Side-chain edits to a nanobody against ribosomal protein uL22

The site on large ribosomal subunit protein uL22, from Gammaproteobacteria, poses a problem of mixed chemistry. Its largely helical surface sets acidic and basic side chains beside hydrophobic ones, so a binder has to cover hydrocarbon without leaving buried charges unpaired. Every structure and outcome here is a computed view of the interface, not a laboratory result.

Target: MQVAAKLRYARISAQKARLVADQIRGLPVERAKELLEFSPKKAAEIMVKVLDSAIANAEENEGADIDELKVSTVCVDEGPTQKRWRARAKGRGVRILKRSSHITLTVADR

Starting nanobody: DVQLQASGGGSVQAGGSLRLSCVASQNIEQLFSMGWYRQVPGSQRERVALIFGDRTKYAGSVEGRFTISRDNAKNSIYLQMNNLKPEDSAVYYCRAIDNNIYWGQGTQVTVSS

The two are predicted to dock like this:
Amino acid sequence: MQVAAKLRYARISAQKARLVADQIRGLPVERAKELLEFSPKKAAEIMVKVLDSAIANAEENEGADIDELKVSTVCVDEGPTQKRWRARAKGRGVRILKRSSHITLTVADR
Amino acid sequence: DVQLQASGGGSVQAGGSLRLSCVASQNIEQLFSMGWYRQVPGSQRERVALIFGDRTKYAGSVEGRFTISRDNAKNSIYLQMNNLKPEDSAVYYCRAIDNNIYWGQGTQVTVSS
Repeated sequence: MQVAAKLRYARISAQKARLVADQIRGLPVERAKELLEFSPKKAAEIMVKVLDSAIANAEENEGADIDELKVSTVCVDEGPTQKRWRARAKGRGVRILKRSSHITLTVADR
Repeated sequence: DVQLQASGGGSVQAGGSLRLSCVASQNIEQLFSMGWYRQVPGSQRERVALIFGDRTKYAGSVEGRFTISRDNAKNSIYLQMNNLKPEDSAVYYCRAIDNNIYWGQGTQVTVSS
């Protein structure tokens, strides 16, 4: 059994999200949750929400035993990058890039 | 496999204290985390306290009243429960995580009004 959750347009770069994805891939879902919960990274805060959705979907739709679930896949795609200008006191504005990403996470009981 | 044995439950009046113990069959320094959960009949098991390295976390309902601790030499964790309330009555379980999830047998805590 395999169940997915997706988060589109997460306000985090794909690079930062992939670093966290690599940390949790293959782990029991409860271990992944604790790792993310104790992580100070913004990407971990975002990722735990996706993980919780996947667990809830597996429990509600498939009646899965949470103790048997593992993080099977975590895929991160680059989303749109928003370009912004911020004024400076002595000169031209500074370009600010607001990156985004799309996260797909699956949990499985094997 | 890690085997866990929990003890220390019992009956106590509201406002009292109990100390739960959980002994692991292996060196607990090698475990990813350990914690205490509780369950009343008909409800989902809920996390009470978690110890992860030198860090701890508590359920909001017990924060300030319960303290989780670890003794590596005895391969044990403990839950000191102070100022107990009737809503704290439950079966308490010890849990450990490494590559798998391990549960101890429950120990009953009963708090009388």

Numbering is sequential along each chain, rather than by an antibody scheme. Each round edits the baseline, meaning the best design so far, and is compared with it.

1. Leu50→Arg, in CDR2, is predicted to be strongly affinity-reducing. Leucine packs against the target's Glu34 and Phe38, whereas the arginine variant has no reliable docked arrangement. A long, charged side chain may fit poorly here, despite the nearby acid.

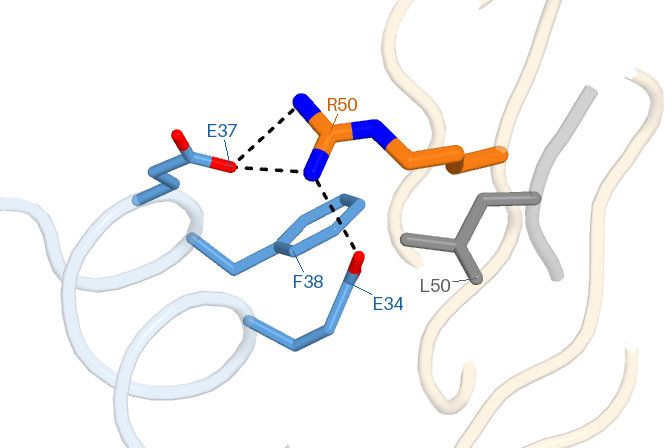
Leu50→Arg beside target Glu34, Glu37 and Phe38, with the old side chain gray, the new one orange and target residues blue. In every panel, a dashed line is a polar contact in that particular model; some don't hold up in repeat predictions, and the text doesn't count them.

2. In our computational screen, Asp98→His in CDR3 weakens binding greatly. The backbone hydrogen bond to target Arg31 survives, but the binder's neighboring Asn99 loses its own bond to that arginine. The ring may disturb the loop.

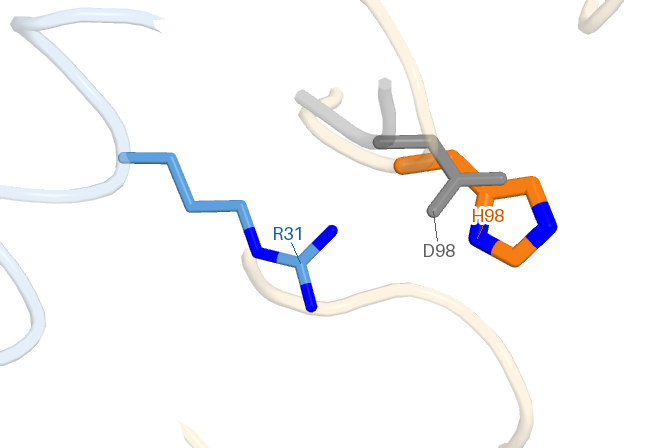
Asp98→His with target Arg31.

3. From what the model says, Ser33→Thr in CDR1 likely diminishes binding. Threonine keeps the hydrogen bond to target Glu34, and both it and the binder's Phe32 now pack against that residue. However, binder Lys57 loses its salt bridge to Glu37, and binder Trp103 its hydrogen bond to Asp67. The added methyl group seems to buy local contact at a cost elsewhere.

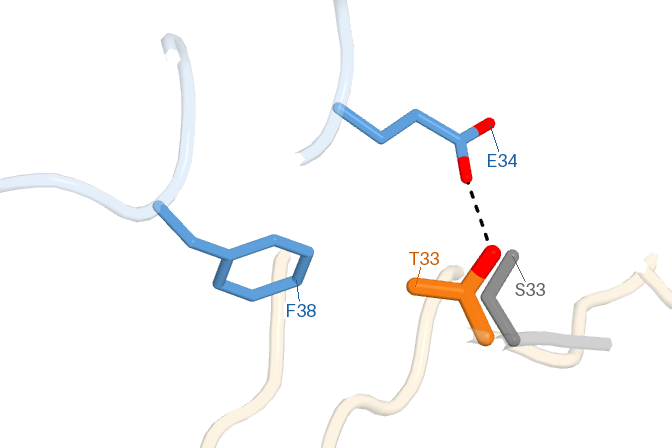
Ser33→Thr with target Glu34 and Phe38.

4. The variant with Arg95→Asp and Asn99→Arg, both in CDR3, is expected to bind far less tightly than the baseline. Arg95 forms salt bridges with target Glu30 and Glu34, and Asn99 hydrogen-bonds to Arg31. The variant cannot be placed with confidence. Both edits plausibly bring like charges together, but their effects cannot be separated.

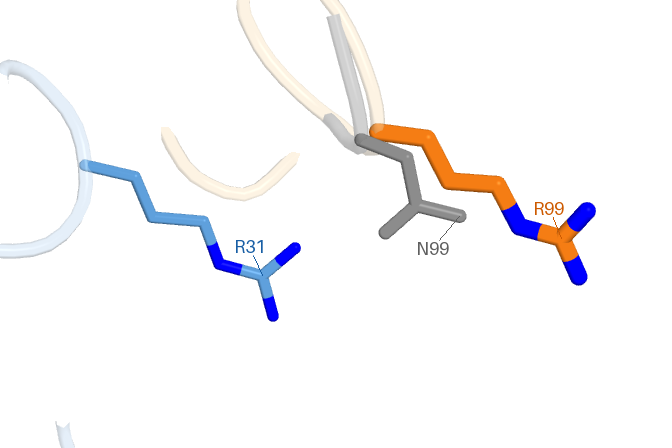
Asn99→Arg near target Arg31, with the variant overlaid on the baseline pose.

5. For Phe32→Ile in CDR1 with Ile101→Val in CDR3, the computed binding call is much weakened. Phe32 rests against target Arg31 and Leu35, and Ile101 against Glu30 and Asp67. Both replacements are hydrophobic but smaller, and no dependable pose emerges. Either or both could be responsible.

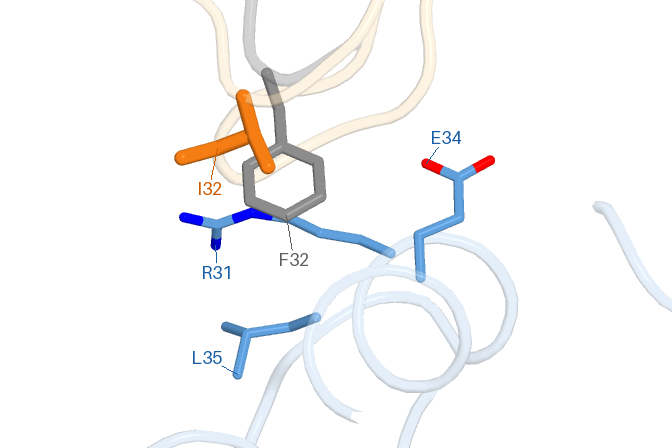
Phe32→Ile with target Arg31, Glu34 and Leu35.

6. Phe32→Tyr with Arg95→Asn is classed by prediction as strongly affinity-reducing. Tyrosine adds a hydroxyl to the ring lying on target Arg31 and Leu35, while asparagine removes the charge that pairs with Glu30 and Glu34. Docking becomes uncertain, and the pair does not reveal whether tyrosine alone is tolerated.

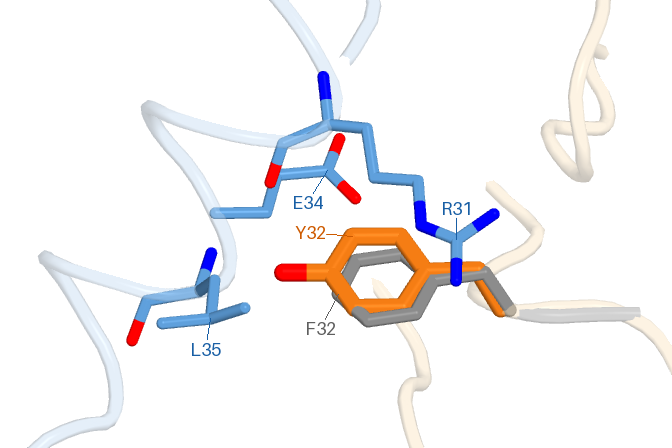
Phe32→Tyr near target Arg31, Glu34 and Leu35, with the variant overlaid on the baseline pose.

7. Our screen predicts that Phe32→Ser with Asn99→Gln weakens binding sharply. Serine gives up the ring that covers target Arg31 and Leu35, and glutamine lengthens the amide side chain that bonds to Arg31. Again there is no trustworthy pose, and the blame cannot be divided.

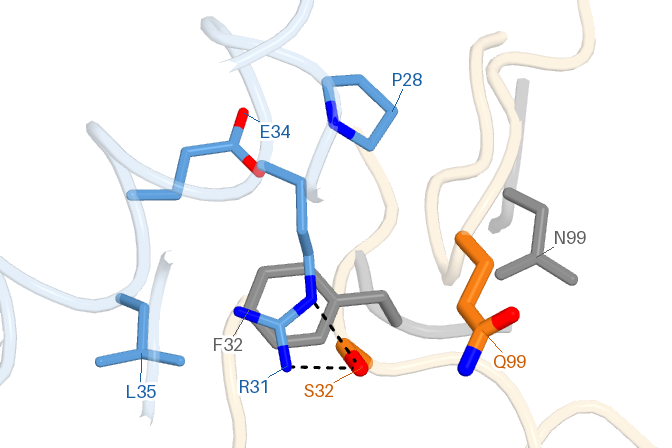
Phe32→Ser and Asn99→Gln with target Pro28, Arg31, Glu34 and Leu35.

8. According to the model, Phe32→Asn likely diminishes binding by a wide margin. This edit stands alone, and it is enough to leave the pose unresolved. A small amide probably cannot replace a broad, nonpolar ring against target Leu35 and the hydrocarbon stem of Arg31.

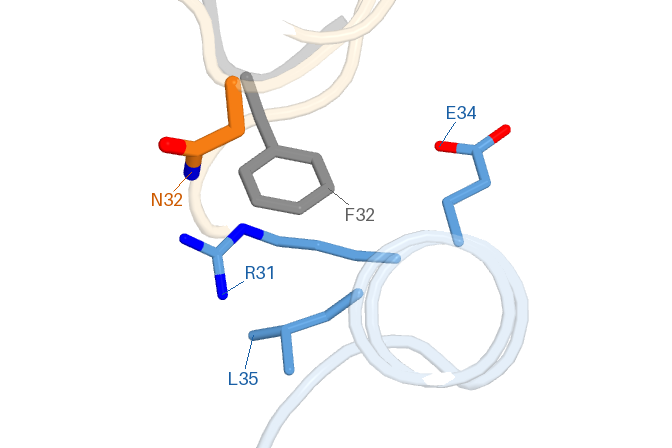
Phe32→Asn with target Arg31, Glu34 and Leu35.

9. The Asp98→Asn variant is expected to bind about as well as the baseline, which stays in place. The backbone bond to target Arg31 persists. Asparagine has nearly the shape of aspartate, so the negative charge appears dispensable.

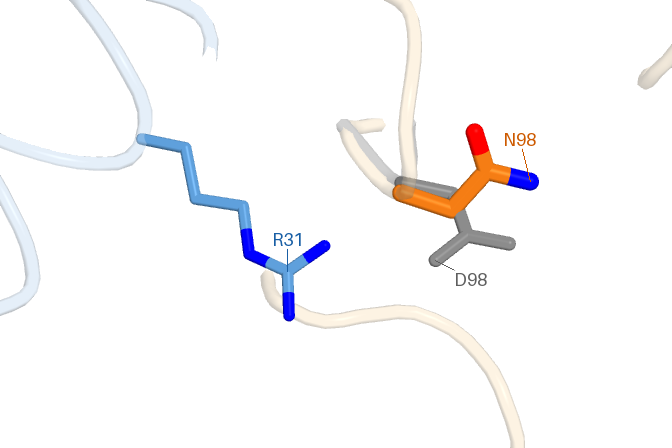
Asp98→Asn with target Arg31.

10. For Ile101→Thr, the predicted call is weakened binding. Isoleucine touches both Glu30 and Asp67 on the target, while threonine reaches only Asp67. The shorter reach may matter, or the hydroxyl may be a poor substitute for hydrocarbon.

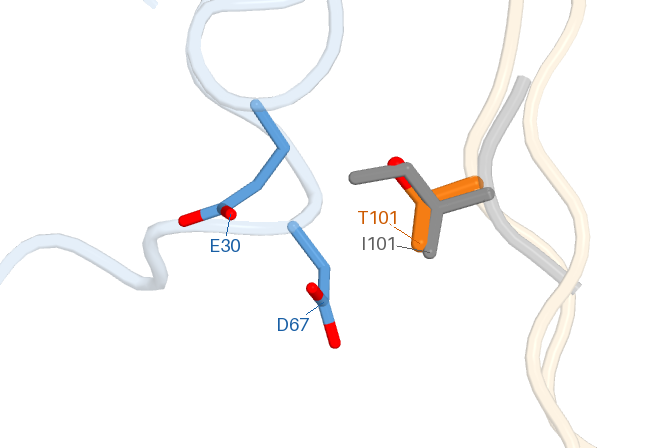
Ile101→Thr with target Glu30 and Asp67.

11. Leu50→Lys is modelled as affinity-reducing. Lysine trades packing on target Glu34 and Phe38 for salt bridges to Glu30 and Glu34, and the nanobody shifts. Binder Phe32 gains contact with Glu34 but leaves Leu35, and binder Tyr37 packs against and hydrogen-bonds to Asp67. Meanwhile, binder Ser33 loses its bond to Glu34, and binder Arg47 its salt bridge to Glu37. The new ion pairs apparently do not repay what they displace.

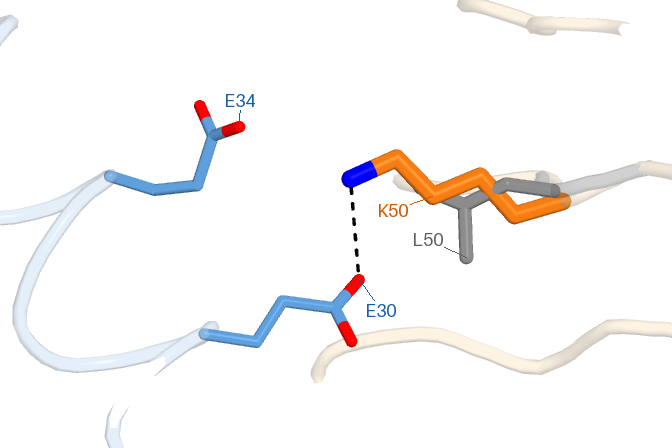
Leu50→Lys with target Glu30 and Glu34, with the old binder overlaid on the new pose.

12. In the computational screen, Asp98→Trp weakens binding. As with histidine, the backbone bond to target Arg31 remains while binder Asn99 loses its bond. Bulk is not the whole explanation, since the larger tryptophan costs less than histidine.

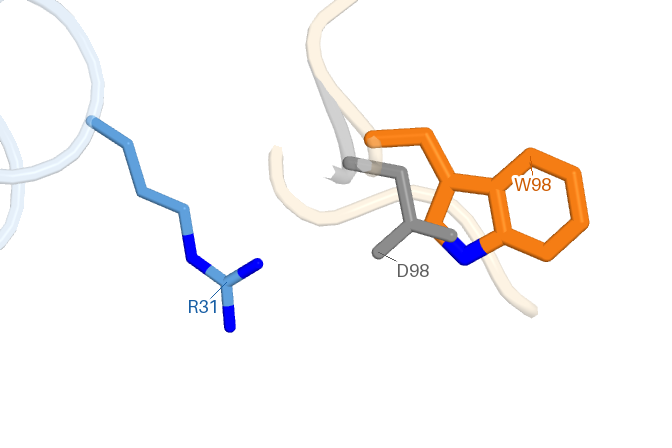
Asp98→Trp with target Arg31.

13. The model suggests that Arg55→Tyr in CDR2 greatly diminishes binding. Arginine lies against target Phe38 and hydrogen-bonds to its backbone, while the tyrosine variant finds no convincing pose. A rigid ring may be unable to do both jobs.

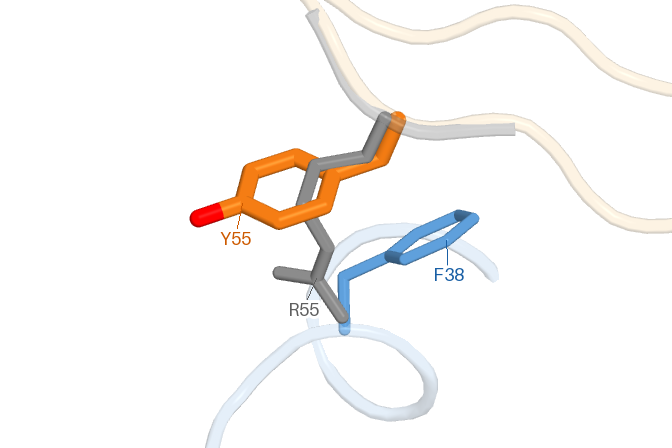
Arg55→Tyr with target Phe38.

14. The Asn99→Met variant is expected to bind more tightly, and it becomes the baseline. The hydrogen bond to target Arg31 gives way to packing on Leu27 and a backbone hydrogen bond with Lys70. A flexible, nonpolar side chain seems to reach a hydrophobic patch that asparagine leaves unused.

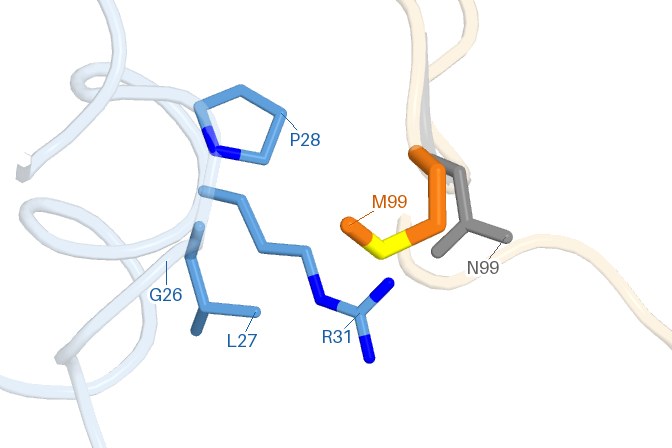
Asn99→Met with target Gly26, Leu27, Pro28 and Arg31.

15. For Asp98→Ala, made with Met99 in place, the computed call is much weakened binding. The backbone bond to target Arg31 is unchanged, so the contacts do not explain the loss. Across the replacements at this position, a compact polar side chain seems preferred, perhaps because it supports the loop's shape.

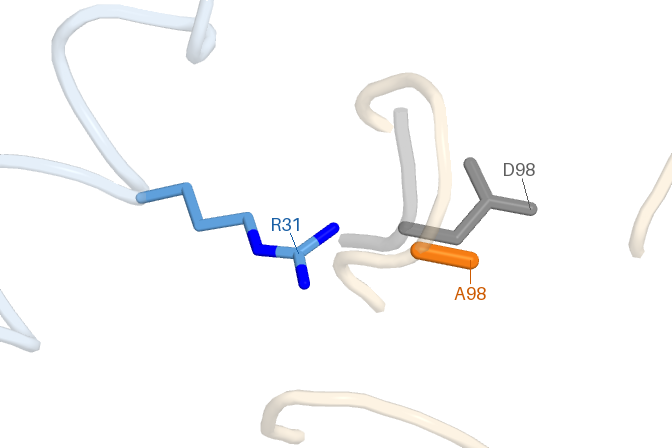
Asp98→Ala with target Arg31.

16. Leu31→Phe in CDR1 with Ile101→Val is predicted to be affinity-enhancing, and both edits join the baseline. Binder position 31 has no persistent target contact before or after. Valine keeps the packing on target Asp67 and gives up Glu30, as threonine does in round 10, so that contact is probably not essential. The contacts do not account for the gain, and neither edit can be credited alone.

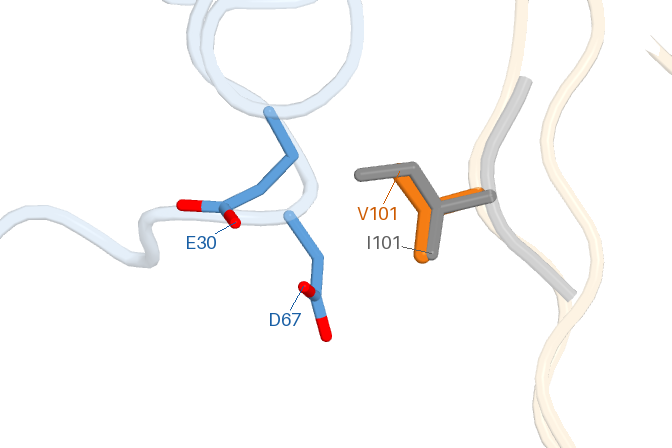
Ile101→Val with target Glu30 and Asp67.

17. Our screen predicts that Phe52→Val in CDR2 strengthens binding, and it is carried forward. Valine still packs on target Phe38, and binder Phe32 gains contact with Glu34. The smaller side chain may let the nanobody settle more snugly against the helix.

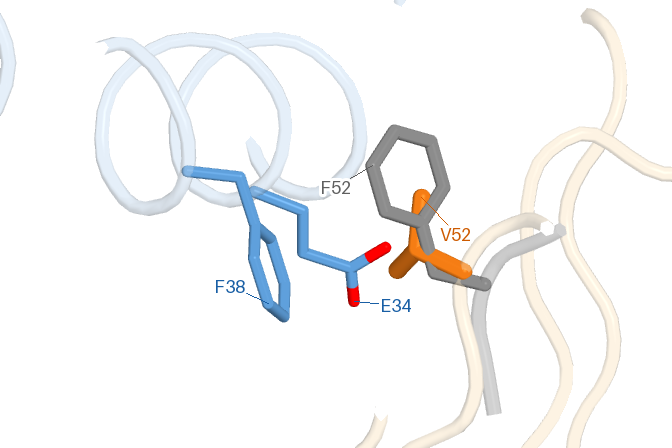
Phe52→Val with target Glu34 and Phe38.

The best design overall combines Leu31→Phe, Phe52→Val, Asn99→Met and Ile101→Val. It is predicted to bind far better than the start, with a confidently modelled interface.

Final nanobody: DVQLQASGGGSVQAGGSLRLSCVASQNIEQFFSMGWYRQVPGSQRERVALIVGDRTKYAGSVEGRFTISRDNAKNSIYLQMNNLKPEDSAVYYCRAIDMNVYWGQGTQVTVSS

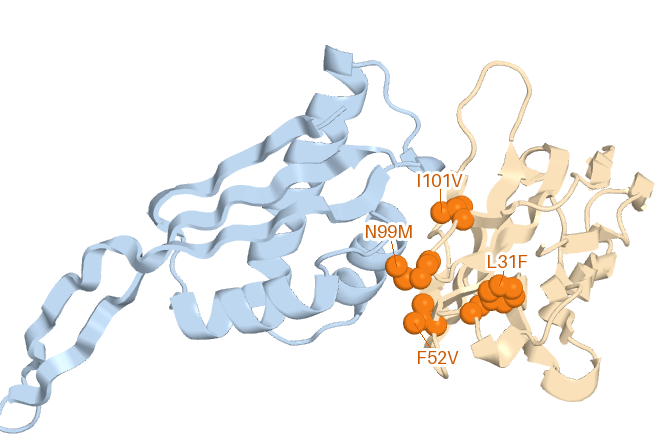
The final complex, with the target pale blue, the binder pale orange and side chains that differ from the start as orange spheres.

The predictions favor nonpolar cover along the target helix: binder Phe32 on Arg31, Glu34 and Leu35, Leu50 on Glu34 and Phe38, and a compact Val52 on Phe38. In CDR3, they favor Met99 against target Leu27 and Pro28, with its backbone bond to Lys70. Nearby, binder Ile97 packs on Glu30 and Arg31, and Val101 on Asp67.

The favored design also keeps its polar partners. Binder Arg95 and Ser33 engage target Glu34, while binder Arg47 and Lys57 pair with Glu37. Binder Arg55 holds Phe38, and Trp103 hydrogen-bonds to Asp67. Binder position 98 does best as aspartate or asparagine, even though its contact is through the backbone.

The predictions discourage positive charge at binder position 50, a small polar residue at 32, threonine at 33 or 101, tyrosine at 55, and rings or alanine at 98. Replacing Arg95 also fares badly, though it is tested only alongside other edits. Overall, they favor well-fitted hydrophobic side chains that leave the surrounding polar network largely intact.